The target is a PASTA domain-containing protein from Amycolatopsis mediterranei.

Target sequence: MTTVIVTAFAIGIFSRNLPPIGEQILRPMPNVVSRDAADAISELNRLGFTVSQLKQVPGPGKPGSVAVEDPSAGTMAVVGQPVTLSVFK

Starting nanobody, numbered sequentially along the chain: EVQLVESGGGLVQPGGSLRLSCAASGVTSSDYQMGWFRQAPGKGREFVATHISLGGRSRTNYADSVKGRFTISRDNAGNSVYLQMNSLRAEDTAVYYCLFQDLVFGPNGQIIEYWGQGTQVTVSS

Co-folded model of the target and the binder:
């Protein structure tokens, strides 16, 4: 029996990197493609989502604007699941 | 490692005020998000307010239900975020959670979500 496993479950340390535990809520992903990344993150937050990954990609869009969002716009997503934004360089 | 410590919750009458604090340690980035979410019994987590600093620009955003009543602020020197809650209503009753994220662009771009332990706010007469 490892101390790490017991410590994590006994004192809840693992919860610092996870969203609060609660009822699962499904919401459609907003369309944030082409929006400024800060505005996109803010819009996702308003619906209860948080961004778990920020990538930079080359391409023709305005630097700092969202090229791709995952899950894609309109996808029914669980609040708290990973969300990735790819942002133009 | 970032650690978040929340405080300032409690019991207050409708129309009253509370100020929540979230002290962050281990924060080194100039690109970040800090803010507050809340969860009432039997409900999913709900956005309250965030402050984002990214690429030299900042944004502050509030849930429609709290605009004009709540104000988020940050102490730059102490790496603390605050939520001033005025004109409190029964529907504001919830556990309030502090959120922090370093908004790092990198080869993999991984962002770690740091959440506080939660602080209870109860608005009751």
């Amino acid at each position: 029996m490892t101390t790490v496993i017991v410590t994590a479950f006994a004192i809840g340390i693992f919860s610092r990197n996870l969203p609060p535990i609660g009822e699962q809520i499904l919401r459609p992903m907003p369309n944030v493609v082409s929006r400024d990344a800060a505005d996109a993150i803010s819009e996702l937050n308003r619906l209860g989502f948080t961004v778990s990954q920020l990538k930079q990609v080359p391409g023709p869009g305005k630097p700092g604007s969202v090229a791709v969002e995952d899950p894609s716009a309109g996808t029914m997503a669980v609040v708290g699941q990973p969300v990735t934004l790819s942002v133009f360089k | 490692e970032v650690q978040l410590v929340e405080s300032g919750g409690g019991l207050v009458q409708p129309g009253g005020s509370l100020r929540l604090s979230c002290a962050a340690s281990g924060v080194t980035s100039s690109d970040y998000q800090m803010g507050w979410f809340r969860q009432a019994p039997g409900k999913g987590r709900e956005f309250v307010a965030t402050h984002i600093s990214l690429g030299g620009r900042s944004r502050t955003n509030y849930a429609d239900s709290v605009k004009g009543r709540f104000t988020i602020s940050r102490d730059n020197a102490g790496n603390s975020v605050y939520l001033q809650m005025n004109s409190l209503r029964a529907e504001d009753t919830a556990v309030y959670y502090c959120l922090f994220q370093d908004l790092v662009f990198g080869p993999n771009g991984q962002i770690i979500e740091y959440w506080g332990q939660g602080t209870q706010v109860t608005v009751s007469s």

All structures and binding effects described here are predictions, and nothing has been measured.

The first mutant combines L99A, F105Q and G106L in the binder's CDR3, and it ranks far worse than the starting design, which remains the reference. Before the swaps, Phe105 lies against target Leu54, Lys55, Gln56 and Val87, while Leu99 and Gly106 only graze target Thr50 and Leu54, respectively. The mutant has no reliable docked structure. Losing the aromatic ring is a plausible cause, but the three effects cannot be separated.

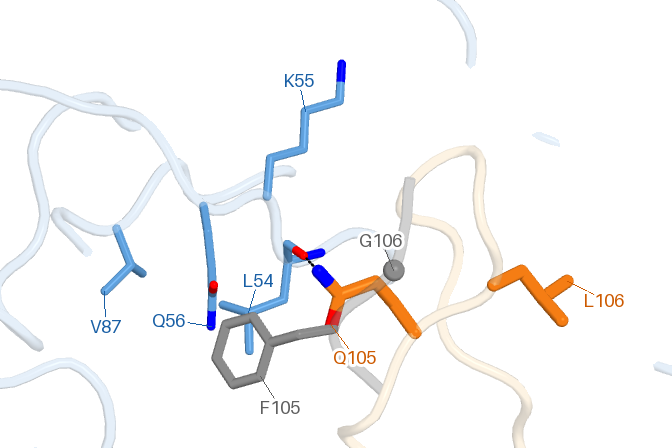
F105Q and G106L beside target Leu54, Lys55, Gln56 and Val87, with old side chains gray, new ones orange and target residues blue. Throughout, dashed lines are the polar contacts of just the one model drawn; some don't hold up in repeat predictions, and the text doesn't count them.

With R57H in CDR2, predicted affinity is about the same. Arg57 forms a salt bridge with target Asp36, whereas the shorter, mostly neutral histidine finds no lasting partner. That bridge seems dispensable on its own. The reference keeps Arg57.

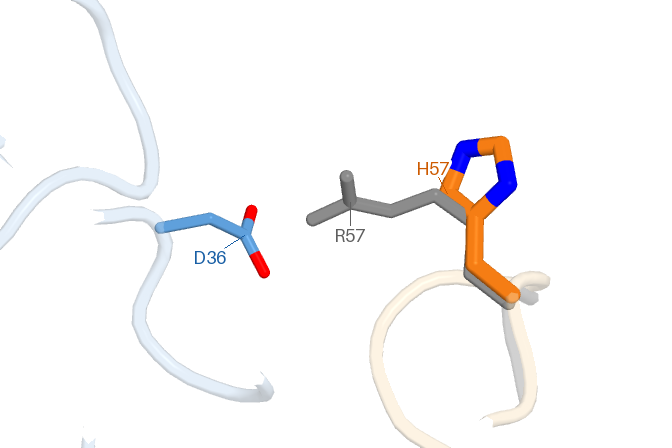
R57H beside target Asp36.

L99V in CDR3 gives a poorer predicted binder and is dropped. Leu99 only brushes target Thr50, and valine makes no consistent contact. The pose also shifts, and three contacts elsewhere disappear: binder Tyr62 with target Arg46, binder Tyr97 with target Pro20, and binder Glu113 with target Thr50. The longer leucine may therefore help position the binder despite touching little itself.

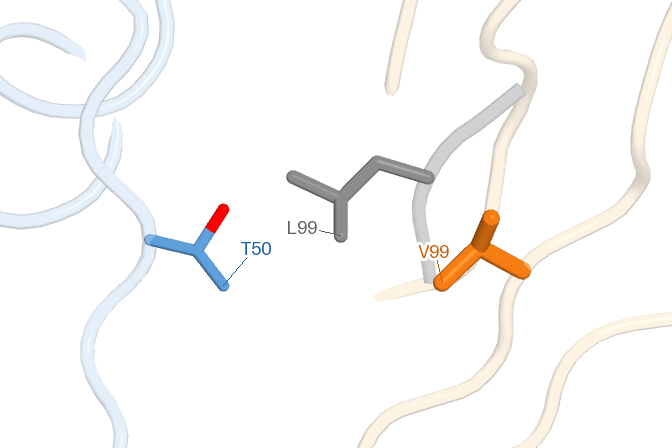
L99V near target Thr50.

The CDR3 swap F105Y ranks level with the reference. Tyrosine covers target Leu54, Lys55, Gln56 and Val87 just as phenylalanine does. This patch appears to accept either aromatic ring, with no evident benefit from the hydroxyl, and Phe105 stays.

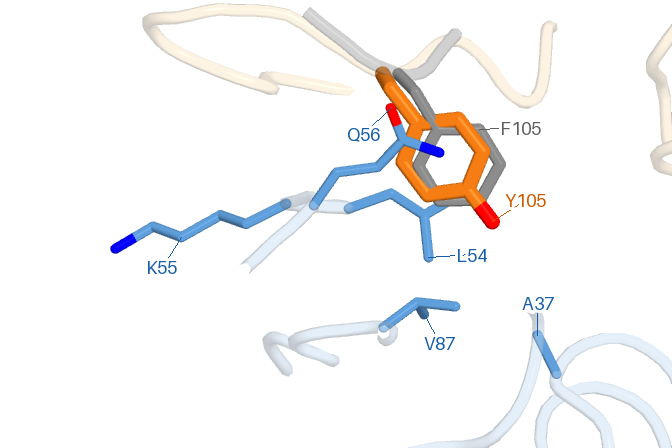
F105Y among target Ala37, Leu54, Lys55, Gln56 and Val87.

When CDR2 receives I52Y, predicted affinity falls steeply. Ile52 rests on Ala38, Ile41 and Ser42 of the target helix, and with tyrosine there the binder cannot be placed with confidence. The ring is probably too large for the space against the helix. The swap is discarded.

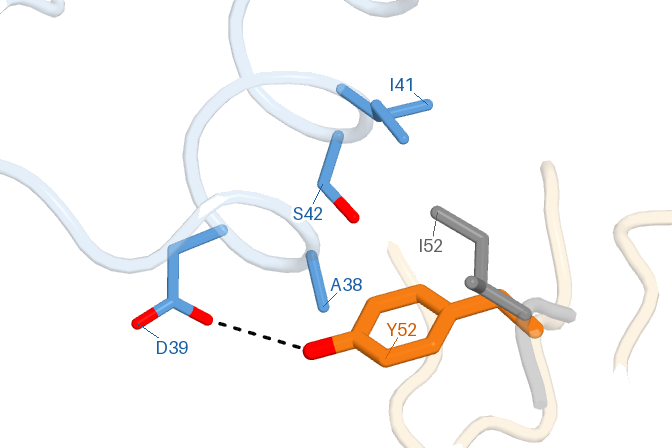
I52Y facing target Ala38, Asp39, Ile41 and Ser42.

The next mutant carries one swap in each CDR, Q33Y, I52R and E113D, and is far inferior by the score. In the reference, Gln33 hydrogen-bonds to target Asn45, Ile52 meets the target helix, and Glu113 hydrogen-bonds to target Thr50. No dependable pose emerges for the mutant. Arginine might crowd the helix, as tyrosine seems to at that position, but the bulkier Tyr33 or shorter Asp113 could also contribute. None is kept.

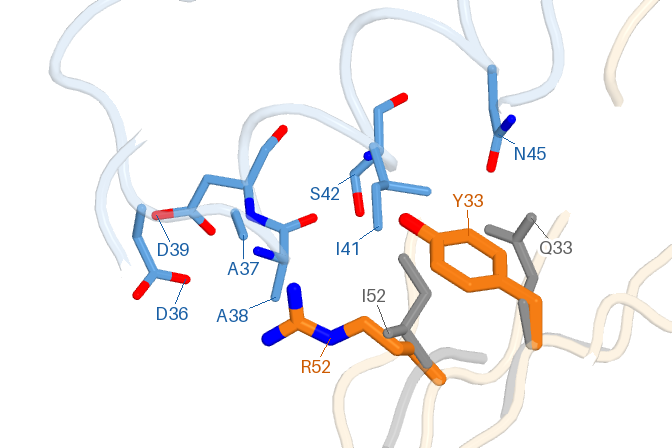
Q33Y and I52R, laid onto the reference pose, near target residues including Ala38, Ile41, Ser42 and Asn45.

G106A in CDR3 leaves predicted affinity essentially unchanged, and the reference stands. Glycine and alanine both merely skim target Leu54. Elsewhere, target Arg46 loses its hydrogen bond to the backbone of binder Tyr62 and its salt bridge with binder Asp64, but is also relieved of the nearby positive charge of binder Lys67. These changes may offset one another, or simply matter little.

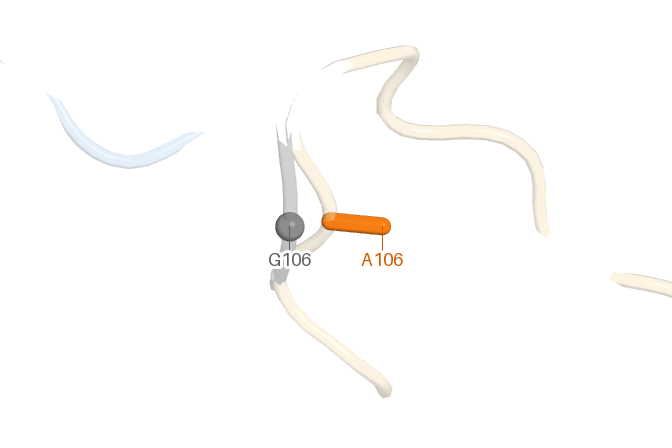
G106A, with the old binder laid onto the new pose and no target residue close enough to draw.

With P107E, G109T and I111V together in CDR3, predicted affinity rises. Pro107 has no stable contact, whereas Glu107 makes a backbone hydrogen bond to target Gln53, and binder Gly106 gains one too. Thr109 gives up the backbone pairing of Gly109 with target Leu54 and only grazes target Gln53. Val111, like isoleucine, pairs with the backbone of target Ser52 and lies along target Ser52, Gln53 and Leu54. The loop seems to settle more favorably against the target strand, though no single swap can take the credit. This mutant becomes the reference.

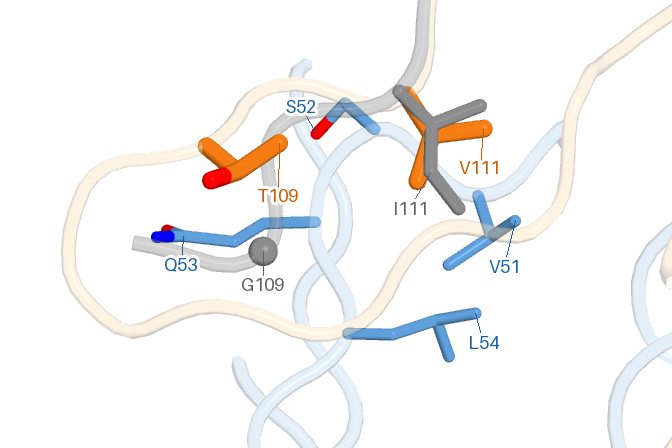
I111V and G109T along target Val51, Ser52, Gln53 and Leu54.

Q101Y, also in CDR3, ranks far worse and is rejected. Gln101 hydrogen-bonds to the backbone of target Val51, and the tyrosine mutant yields no trustworthy complex. A slim, flexible amide can probably reach that backbone in a way that a rigid ring cannot.

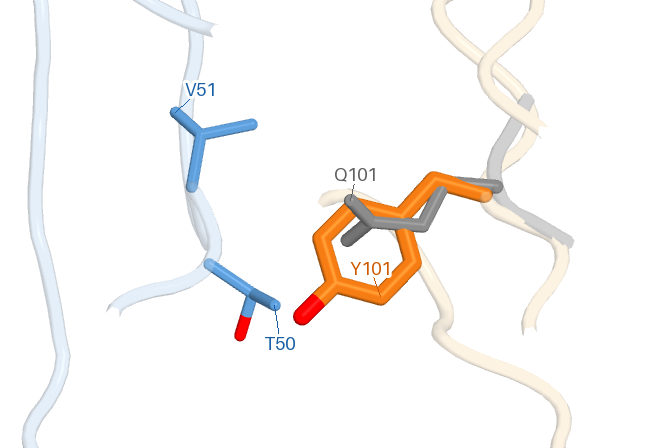
Q101Y, laid onto the reference pose, beside target Thr50 and Val51.

L54G in the binder's CDR2 makes a much poorer predicted binder. Binder Leu54 covers target Ala37 and Ala38, and glycine has no side chain to replace it. Packing is also lost between binder Arg59 and target Ala38, binder Asn61 and target Ser42, and binder Leu103 and target Leu54. A new salt bridge from binder Glu107 to target Lys89 does not compensate. The leucine, which is retained, appears to be a hydrophobic anchor at the start of the helix.

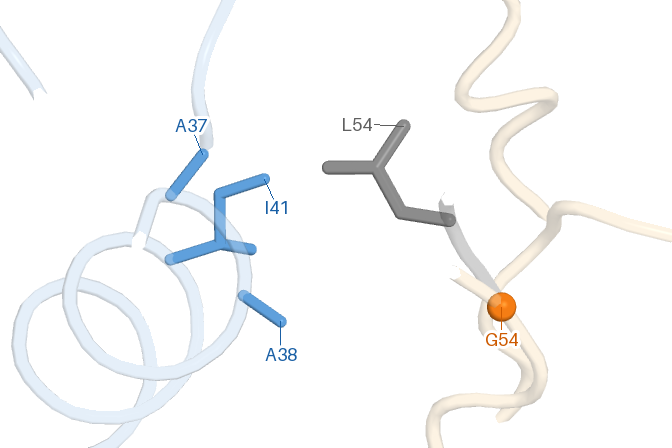
Binder L54G near target Ala37, Ala38 and Ile41.

A CDR3 mutant with E107P, Q110R and V111I is about equal to the reference by the score. Pro107 keeps the backbone hydrogen bond to target Gln53, and Ile111 reproduces the contacts of valine. Position 110 remains peripheral: glutamine brushes target Ser52 and Gln53, and arginine brushes target Ser52 and Pro82. Undoing two of the earlier three swaps at no clear cost points toward G109T as the useful one, although the added Q110R leaves this unproven. The reference is unchanged.

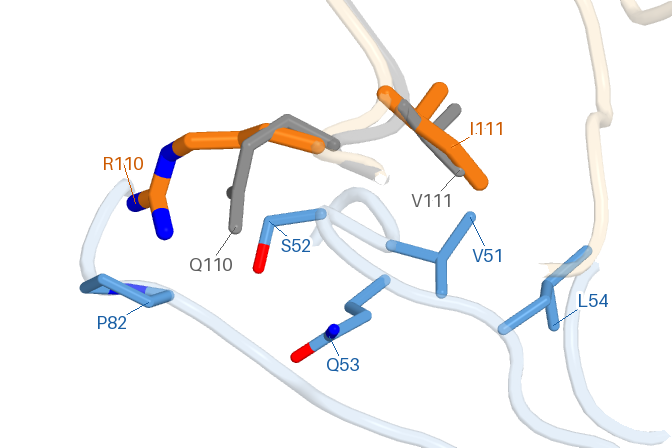
V111I and Q110R with target Val51, Ser52, Gln53, Leu54 and Pro82.

For F105L in CDR3, predicted affinity decreases. Leucine still reaches target Leu54 and Gln56 but not Lys55 or Val87. Binder Gly106 also loses its backbone hydrogen bonds to target Gln53 and Leu54, and binder Arg59 no longer rests on target Asp39. Since tyrosine is tolerated here, a broad ring seems to matter beyond hydrophobicity alone, perhaps by holding the neighboring backbone against the strand. Phe105 is kept.

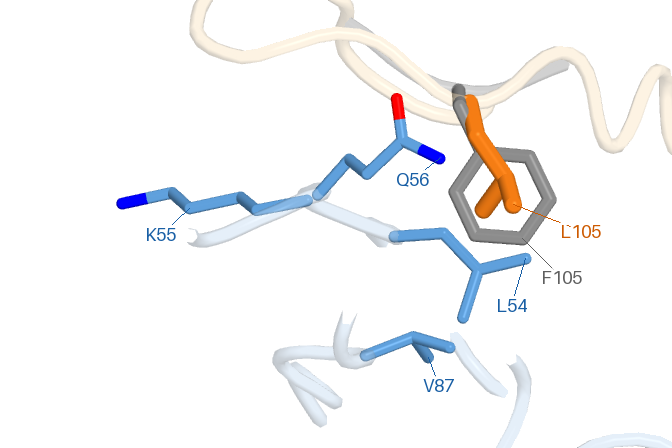
F105L against target Leu54, Lys55, Gln56 and Val87.

Q33V in CDR1 ranks better and is carried forward in the new reference. The hydrogen bond from Gln33 to target Asn45 disappears, valine only lightly touches target Ile41 and Asn45, and binder Asn61 loses its packing against target Ser42. These contacts do not explain the gain, but they suggest that the glutamine's hydrogen bond is not needed.

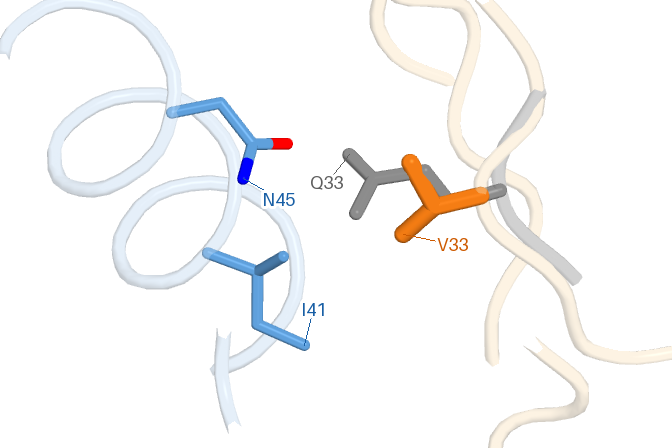
Q33V near target Ile41 and Asn45, with the old binder laid onto the new pose.

After the CDR2 charge reversal R59D, predicted affinity holds roughly steady. Arg59 forms salt bridges with target Asp36 and Asp39 and lies against target Ala38 and Asp39, whereas aspartate puts a like charge beside target Asp39. New contacts elsewhere may balance this: binder Gln39 hydrogen-bonds to the backbone of target Pro20, binder Ile112 meets target Phe14, and binder Ile52 trades target Ser42 for Ala38. The reference retains Arg59.

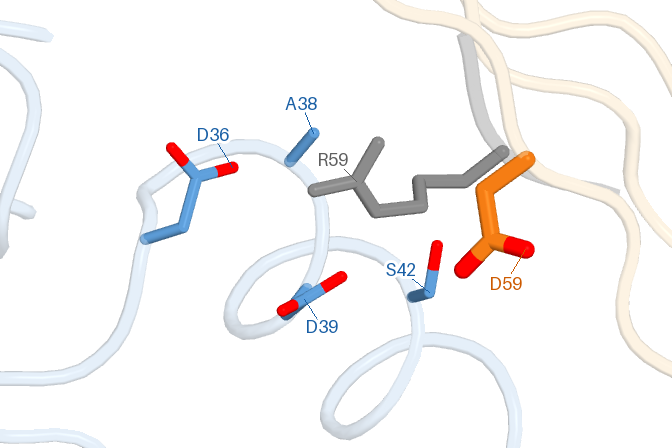
R59D facing target Asp36, Ala38, Asp39 and Ser42.

I52V in CDR2 increases predicted affinity. In the reference, Ile52 contacts target Ile41 and Ser42. Valine keeps both and adds target Ala38, while binder Asn61 gains packing against target Arg46. Removing one carbon may let the helix seat more snugly, which agrees with the poor results of the mutants carrying tyrosine or arginine here. This mutant takes over as the reference.

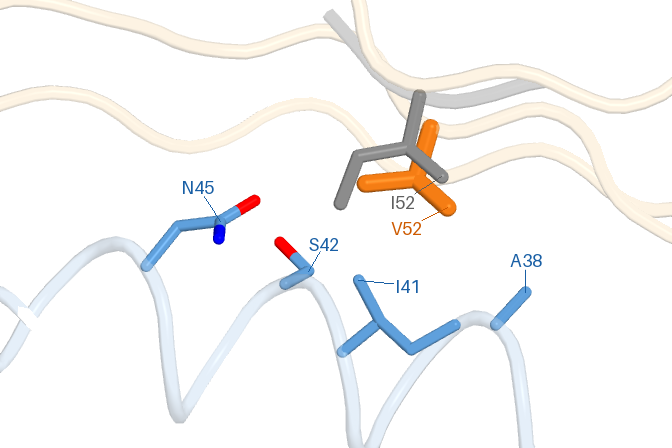
I52V against target Ala38, Ile41, Ser42 and Asn45.

Combining L103Y, F105A and N108L in CDR3 gives a mutant that is far inferior by the score. Leu103 spans target Ile41 and Leu54, but tyrosine holds only Ile41, and Ala105 abandons the patch that phenylalanine covers. Leu108 lies against target Lys55, where Asn108 only grazes target Gln53, and binder Phe37 gains contact with target Gly48. Meanwhile, binder Gly106 and Glu107 lose their backbone hydrogen bonds to the strand. Ring loss at position 105 would fit the F105L result, but the other swaps may share the blame. All three are dropped.

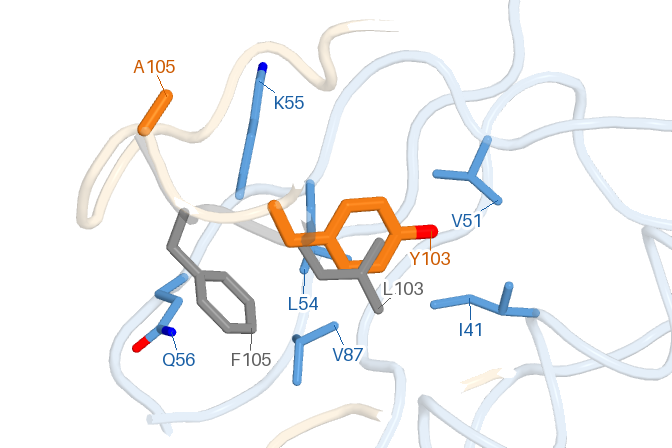
L103Y and F105A among target Ile41, Val51, Leu54, Lys55, Gln56 and Val87.

The best design overall carries Q33V, I52V, P107E, G109T and I111V. It ranks far better than the start, and its interface is predicted with confidence.

Final sequence: EVQLVESGGGLVQPGGSLRLSCAASGVTSSDYVMGWFRQAPGKGREFVATHVSLGGRSRTNYADSVKGRFTISRDNAGNSVYLQMNSLRAEDTAVYYCLFQDLVFGENTQVIEYWGQGTQVTVSS

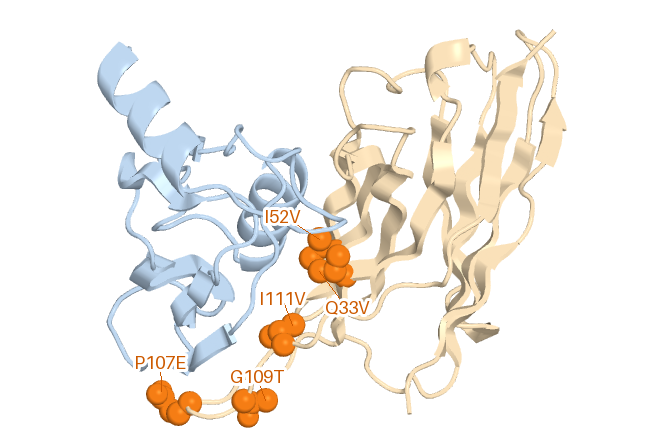
The whole final complex, with the target pale blue, the binder pale orange and side chains that differ from the start as orange spheres.

The predictions favor a binder that grips both the target's helix and its neighboring strand. At the helix, they favor aliphatic side chains of fitting size: a compact valine at binder position 52 against target Ala38, Ile41 and Ser42, and leucine at binder position 54 over target Ala37 and Ala38. Valine is also preferred to glutamine at binder position 33. Binder Arg57 and Arg59 pair with the target's aspartates, but each can be replaced singly at little predicted cost.

At the strand, the predictions favor phenylalanine or tyrosine at binder position 105, covering target Leu54, Lys55, Gln56 and Val87. They also favor keeping binder Gln101, which reaches the backbone of target Val51, and binder Leu99 as a likely support. In the best model, binder Leu103 links helix and strand, and binder Gly106, Glu107 and Val111 hydrogen-bond to the target through their backbones, with some freedom in their side chains. The swaps to avoid are those that put a bulky ring at binder position 52 or 101, shrink the leucine at 54 or 99, or remove the ring at 105.